Student: Which surface does this antibody Fv cover on its target, a bacterial DUF2442 domain-containing protein?

Target: MATATFEVKTYEIKIARELNASSDGTKLKFPAYILCRGEGYHVVVYVLDDTSPVPANTFIPERKRGTIFVPRWQFEWFVDLLRNETPVYCYLNNDAPNWNALYTGQEPVGEHEL

Starting design: VH: QVQLQESGPGLVKPSETLSLTCTVSGFSIIFSYWHWVRQAPGKGLEWLGVIYEFSIKDYNTPFTSRLTISVDTSKNQFSLKLSSVTAADTAVYYCAREGDVIFDHWGQGTLVTVSS VL: EIVLTQSPDFQSVTPKEKVTITCRASQSVRKYLHWYQQKPDQSPKLLIKHATTLESGIPSRFSGSGSGTDFTLTINSLEAEDAATYYCQQTLEYPVTFGQGTKLEIK

This is the structural model for those sequences.
Amino acid sequence: MATATFEVKTYEIKIARELNASSDGTKLKFPAYILCRGEGYHVVVYVLDDTSPVPANTFIPERKRGTIFVPRWQFEWFVDLLRNETPVYCYLNNDAPNWNALYTGQEPVGEHEL
Amino acid sequence: QVQLQESGPGLVKPSETLSLTCTVSGFSIIFSYWHWVRQAPGKGLEWLGVIYEFSIKDYNTPFTSRLTISVDTSKNQFSLKLSSVTAADTAVYYCAREGDVIFDHWGQGTLVTVSS
Amino acid sequence: EIVLTQSPDFQSVTPKEKVTITCRASQSVRKYLHWYQQKPDQSPKLLIKHATTLESGIPSRFSGSGSGTDFTLTINSLEAEDAATYYCQQTLEYPVTFGQGTKLEIK
């Protein structure tokens, strides 16, 4: 089992009318993606349109690369986390890649942001 | 079925820029890793570089100052530009896809000759 | 950079004999070593992936073994069509590197 966690140091968002792709013969439409990088790792969050099936996530440990495929309604959740929280971490799992996630760590209850 | 096909001029003059395109069918250029490899006549295989995630690049050290790899997502193509070529750049150029940490598809190769 | 050294550089062999080609890596490449066959004027053809896995459509007389730094390609009963140059390749790290090649000829 290979897992990794890295702090997201930079992110980039691309939004277009539609981007089309074919994966294993399945056509995918995604109006947006978010590229997150840190510690030599990256993860791409692919935001799918409402008509596309959601492919399985991936983690390739040798390439320090992960993917998270999400439906369109989750796009704002990922953007909101990246814009409003620090630090943001990414968890990647080769054996259970649908657990790939962005997260904020453990925040103490009742504290103010610094 | 994934297929890769190289195209471009077979003859390039010294000091000019070698430019090749790899057209990908059956798979989106957006996914996976896209490599260029070359082989000079009678010599071994030499890795030039890779592009993935549209714009992330890793070039073999001898080529970092002369090599540009780029992607055109609208045409499902990725390209090679090698500037300031000499006769030493004469080779068969291959494009390849990497999936699961292996080159699982190769183009058929195209010979580029650098000559006056 | 991971250097791959093949042995031998050249071998002239009789049909139906067993042929062994070795590849030594300058540092561990784990299982990410692959074997290719290349005939004149053709692109490389994948034979063995991930050190030991036979690629679909490749005759069973080909096999691969090893892990880490020491790897072997074996052809159990050489056929005339196997005359070619053979390369090992590692993909664990960039730059991707190839061995210098082993040319097999038929006596």
């Amino acid at each position: 089992m290979a897992t990794a966690t890295f702090e997201v140091k930079t992110y980039e968002i691309k939004i277009a009318r539609e981007l089309n792709a074919s994966s294993d013969g399945t056509k995918l439409k995604f109006p947006a993606y978010i590229l997150c990088r840190g510690e030599g790792y990256h993860v791409v969050v692919y935001v799918l349109d409402d008509t596309s099936p959601v492919p399985a996530n991936t983690f390739i440990p040798e390439r320090k690369r992960g993917t998270i495929f999400v439906p369109r309604w989750q796009f704002e959740w990922f953007v909101d986390l990246l814009r409003n929280e620090t630090p943001v971490y990414c968890y990647l799992n080769n054996d259970a890649p649908n657990w790939n996630a962005l997260y904020t760590g453990q925040e103490p209850v009742g504290e103010h942001e610094l | 079925q994934v297929q890769l096909q190289e195209s471009g001029p077979g003859l390039v003059k010294p000091s000019e820029t070698l430019s090749l395109t790899c057209t990908v069918s059956g798979f989106s250029i957006i996914f996976s890793y896209w490599h260029w490899v070359r082989q000079a006549p009678g010599k071994g295989l030499e890795w030039l570089g890779v592009i993935y995630e549209f714009s992330i690049k890793d070039y073999n050290t001898p080529f970092t100052s002369r090599l540009t790899i780029s992607v055109d997502t609208s045409k499902n193509q990725f390209s090679l530009k090698l500037s300031s070529v000499t006769a030493a750049d004469t080779a068969v150029y291959y494009c390849a896809r990497e999936g699961d940490v292996i080159f699982d598809h190769w183009g058929q190769g195209t010979l580029v000759t650098v000559s006056s | 950079e991971i250097v791959l050294t093949q042995s031998p550089d050249f071998q002239s062999v009789t049909p139906k004999e067993k042929v062994t080609i070795t590849c030594r890596a300058s540092q561990s490449v784990r299982k990410y070593l692959h074997w290719y066959q290349q005939k004149p004027d053709q692109s490389p053809k994948l034979l063995i992936k991930h050190a030991t896995t036979l690629e679909s459509g490749i005759p069973s007389r080909f096999s691969g073994s090893g892990s880490g730094t020491d790897f072997t390609l074996t052809i159990n009963s050489l056929e005339a069509e196997d005359a070619a140059t053979y390369y090992c390749q590692q993909t664990l790290e960039y730059p991707v590197t190839f061995g210098q090649g082993t040319k097999l000829e038929i006596k």

Tutor: It covers strands bearing His42, Tyr46 and Arg65, neighbouring loops, and a helical stretch with Glu62 and Arg63. Binder residues are marked HC (heavy chain) or LC (light chain) and numbered sequentially along each; unmarked residues are the target's. All structures and outcomes here are computed, not measured.

Student: HC Phe54 rests against the target's Tyr33. What does HC Phe54Val do?

Tutor: It is predicted to be tolerated, without gain. Valine hardly reaches Tyr33, suggesting that contact is dispensable here. The starting design remains the template, our best so far.

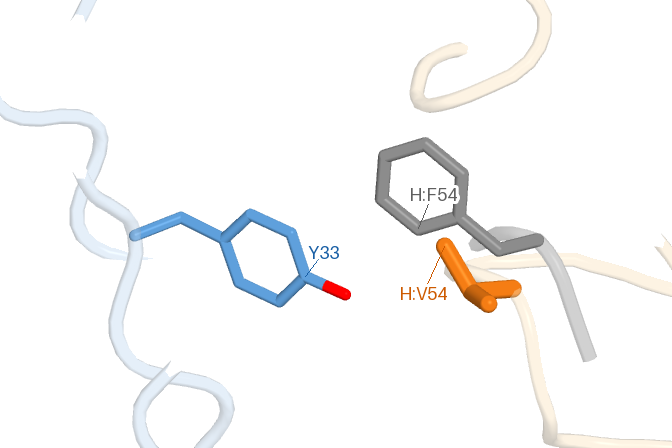
HC Phe54Val beside Tyr33, with the old side chain gray, the new one orange and target residues blue. Each close-up shows one of several predicted models, with close polar atoms joined by dashes; the text counts only contacts that most of the models share.

Student: And HC Tyr33Trp, where the tyrosine lies against Arg63 and Arg65?

Tutor: That design comes out behind in the prediction. It cannot be placed reliably, so crowding by the larger ring is only a guess.

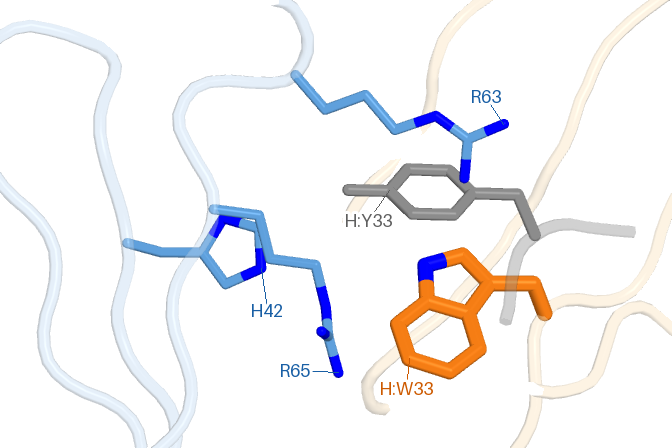
HC Tyr33Trp with His42, Arg63 and Arg65.

Student: HC Glu53 touches His42 and Val44, hydrogen-bonds to Tyr46 and salt-bridges Arg65. What about HC Glu53Asp?

Tutor: It is predicted to be advantageous and becomes the template. Aspartate keeps the salt bridge and both neighbours, but hydrogen-bonds to His42 instead, while HC Ile30 leaves Tyr46. The shorter acid probably fits more snugly between His42 and Arg65.

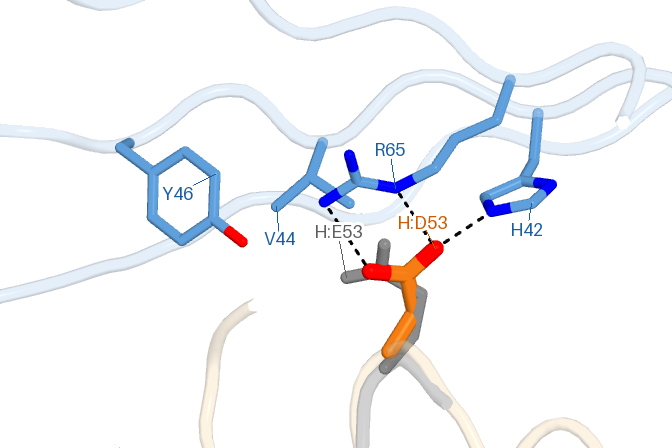
HC Glu53Asp with His42, Val44, Tyr46 and Arg65.

Student: LC Tyr32 leans on Glu62 and hydrogen-bonds to it. How does LC Tyr32Lys fare?

Tutor: The prediction puts it level, so the template stays. Lysine forms a salt bridge with Glu62, while HC Asp53 loses packing against His42. The charge pair may merely replace what tyrosine offers.

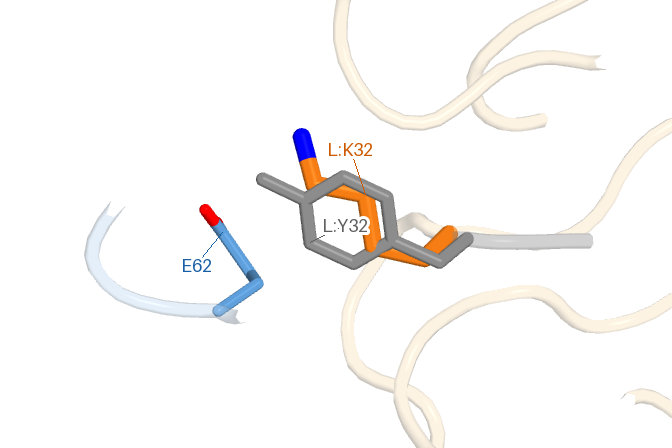
LC Tyr32Lys beside Glu62.

Student: What of HC Ile56Trp, where isoleucine meets Leu35, Arg37 and His42?

Tutor: It is predicted to be severely damaging. No dependable binding geometry emerges; perhaps the indole is too bulky for this patch of strands.

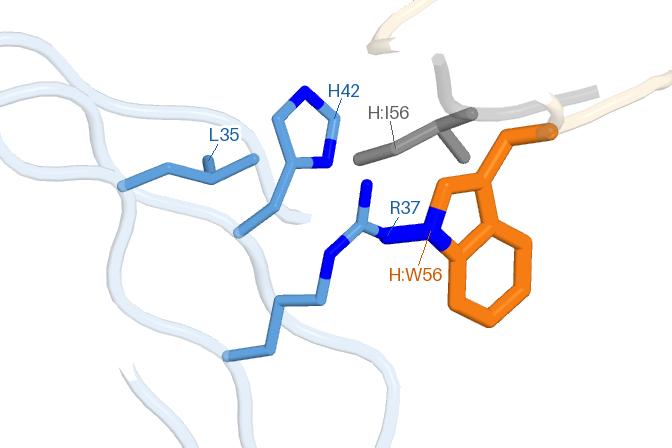
HC Ile56Trp with Leu35, Arg37 and His42.

Student: HC Val101, in CDR-H3, touches Glu62. What happens with HC Val101Leu?

Tutor: This design comes out ahead in the prediction and is the new template. Leucine reaches both Glu62 and Arg63, although HC Tyr33 loses Arg65. Its extra length plausibly covers more of those charged side chains' carbon stems.

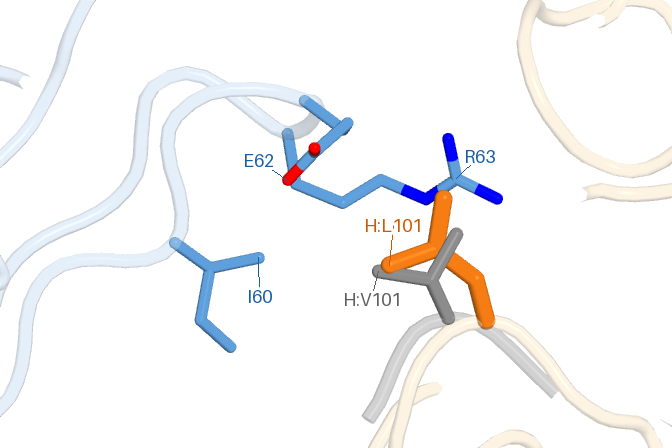
HC Val101Leu with Ile60, Glu62 and Arg63.

Student: And LC Tyr94Trp? The tyrosine lies along Arg63 and hydrogen-bonds to it.

Tutor: The substitution is predicted to be tolerated, leaving the template unchanged. Tryptophan stays against Arg63 without the hydrogen bond, and HC Tyr33 regains Arg65. An aromatic face may matter more here than the hydroxyl.

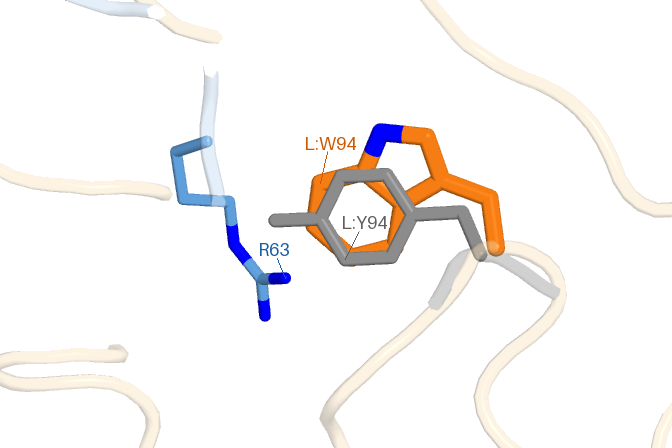
LC Tyr94Trp beside Arg63.

Student: In the template, HC Tyr33 contacts only Arg63. What does HC Tyr33Ile do?

Tutor: It is predicted to be advantageous and is carried forward. Isoleucine settles against Arg65, as does HC Tyr52, while HC Phe54 gains Phe30 and Val44. Considering the tryptophan result too, a smaller side chain may let CDR-H2 sit closer.

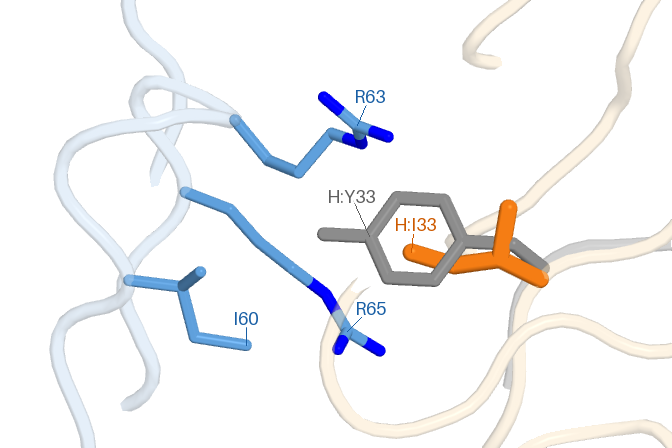
HC Tyr33Ile with Ile60, Arg63 and Arg65.

Student: LC Glu93 only grazes Arg63. How about LC Glu93Gln?

Tutor: It comes out far behind in the prediction. Glutamine brushes Glu62 and the binder shifts: HC Phe27 gains Ala21 and Ser22, but HC Ile30 loses Tyr46 and HC Phe54 loses Phe30 and Val44. The negative charge may help orient the binder near Arg63.

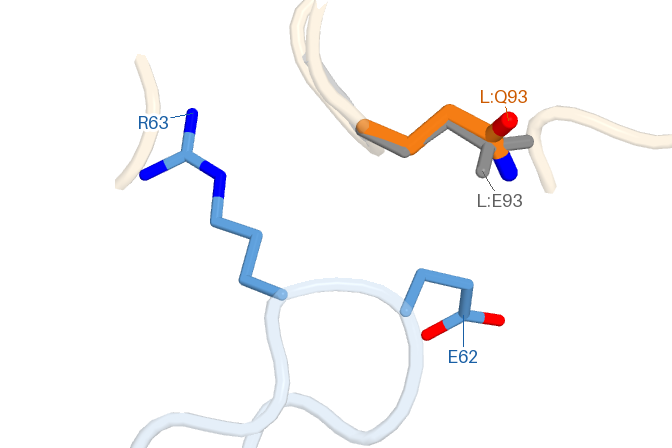
LC Glu93Gln with Glu62 and Arg63, the old binder overlaid on the new pose.

Student: What about HC Ser32Pro, where serine just reaches Arg65?

Tutor: The substitution is predicted to be strongly damaging. Proline makes no lasting target contact, and the binder moves, taking HC Ile30 off Phe30 and Tyr46, and HC Phe31 off Leu28. Its rigid backbone probably distorts CDR-H1.

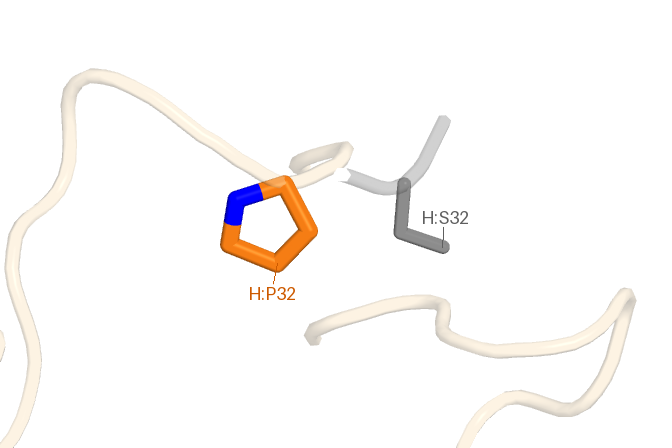
HC Ser32Pro, with no target residue near enough to draw.

Student: And HC Ser32Trp, replacing that same serine near Arg65?

Tutor: In the prediction it comes out ahead, and it joins the template. Tryptophan itself only skims Arg65, but the backbone of HC Phe31 now hydrogen-bonds to that arginine. As with proline, the effect seems to run through loop shape.

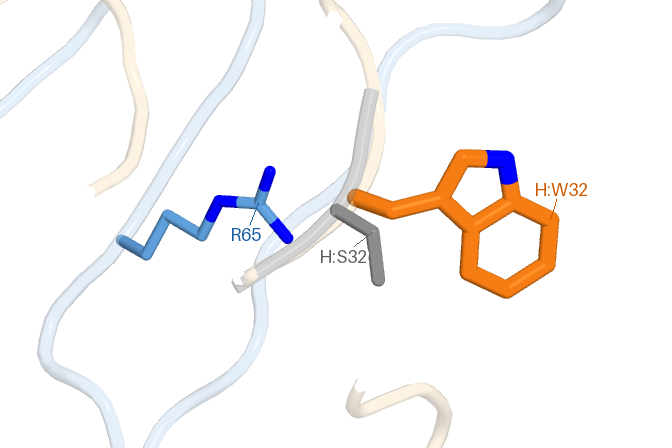
HC Ser32Trp beside Arg65.

Student: HC Ser55 hydrogen-bonds to Glu12. What follows from HC Ser55Gly?

Tutor: The design falls far behind in the prediction. Glycine has no stable hold on the target, HC Asp53 switches its hydrogen bond from His42 to Tyr46, and HC Phe31 and HC Ile33 lose Arg65. Removing the hydroxyl and loosening the backbone may both contribute.

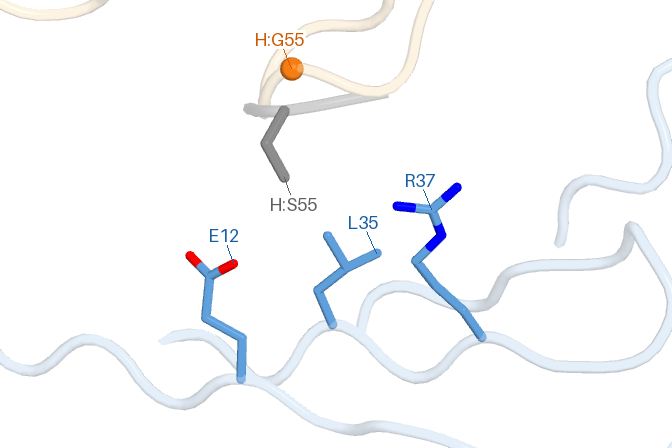
HC Ser55Gly with Glu12, Leu35 and Arg37.

Student: HC Asp53 hydrogen-bonds to His42, touches Val44 and pairs with Arg65. What about HC Asp53Ser?

Tutor: It is predicted to be highly damaging, with no trustworthy placement to inspect. Both acids bridge to Arg65, so the missing charge is a likely cause.

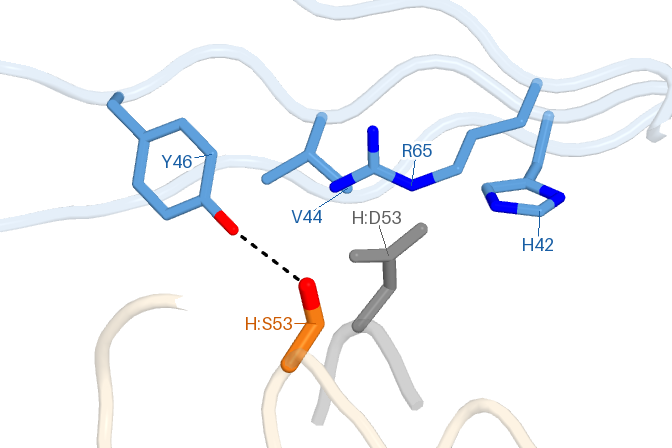
HC Asp53Ser with His42, Val44, Tyr46 and Arg65.

Student: HC Phe27 has only a glancing contact with Asp24. How does HC Phe27Glu do?

Tutor: This one comes out far behind in the prediction. Glutamate skims Ser22, and HC Ile30 and HC Trp32 gain target loop contacts, but HC Ile30 loses Tyr46, and HC Phe31 and HC Ile33 lose Arg65. An acid near Asp24, or loss of the ring, may rearrange CDR-H1.

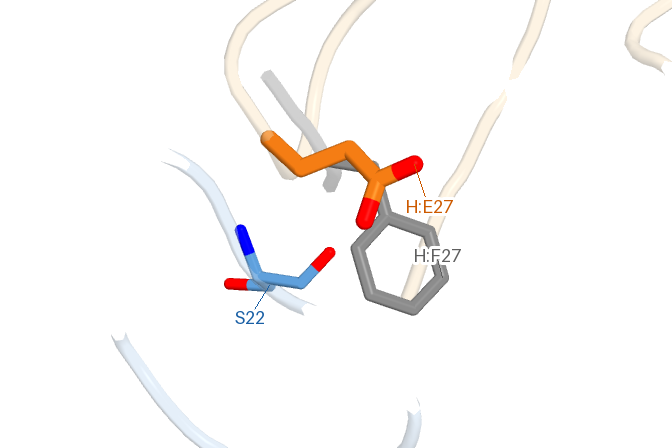
HC Phe27Glu beside Ser22, the old binder overlaid on the new pose.

Student: And HC Phe27His, at the same spot by Asp24?

Tutor: It is predicted to be tolerated, and the template stands. Histidine also just grazes Ser22, so direct contacts don't explain its difference from glutamate. A largely uncharged ring may preserve the loop's shape.

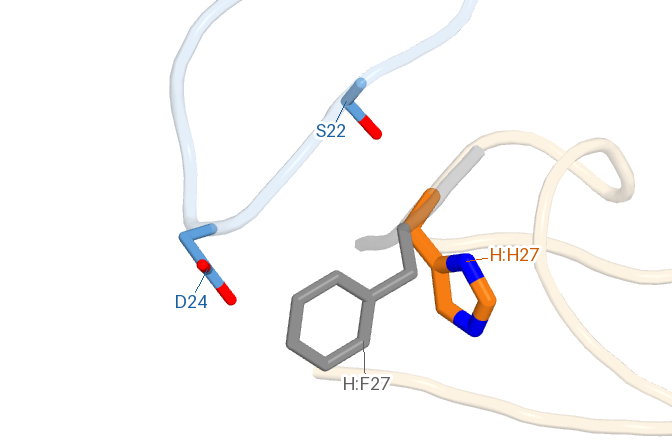
HC Phe27His with Ser22 and Asp24.

Student: Which design is best overall?

Tutor: The one carrying HC Ser32Trp/Tyr33Ile/Glu53Asp/Val101Leu. It comes out far ahead of the start in the prediction, with a confidently modelled interface.

Its sequence is: VH: QVQLQESGPGLVKPSETLSLTCTVSGFSIIFWIWHWVRQAPGKGLEWLGVIYDFSIKDYNTPFTSRLTISVDTSKNQFSLKLSSVTAADTAVYYCAREGDLIFDHWGQGTLVTVSS VL: EIVLTQSPDFQSVTPKEKVTITCRASQSVRKYLHWYQQKPDQSPKLLIKHATTLESGIPSRFSGSGSGTDFTLTINSLEAEDAATYYCQQTLEYPVTFGQGTKLEIK

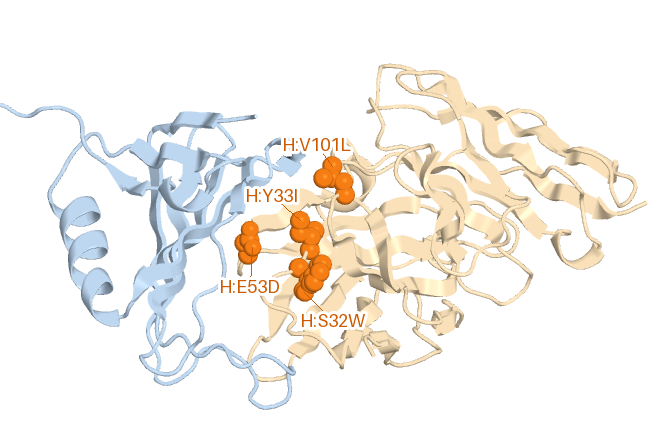
The whole final complex, target pale blue and binder pale orange, with side chains that differ from the start as orange spheres.

Student: So what does this target want from a binder?

Tutor: On the strands, the predictions favor a short acid at HC 53 for His42 and Arg65, serine at HC 55 for Glu12, and moderately sized hydrophobic residues at HC 33 and HC 56. HC Ile30 and HC Phe31 cover the patch around Tyr46, though neither is varied. Nearby, tryptophan at HC 32 and a ring at HC 27 seem to support their loop.

Around Glu62 and Arg63, the predictions favor leucine at HC 101, an acid at LC 93, an aromatic at LC 94, and tyrosine or lysine at LC 32. HC Glu98 and LC Arg30, also unvaried, supply salt bridges there.

They disfavor tryptophan at HC 33 or HC 56, proline at HC 32, glycine at HC 55, glutamate at HC 27, and removing the charge at HC 53 or LC 93.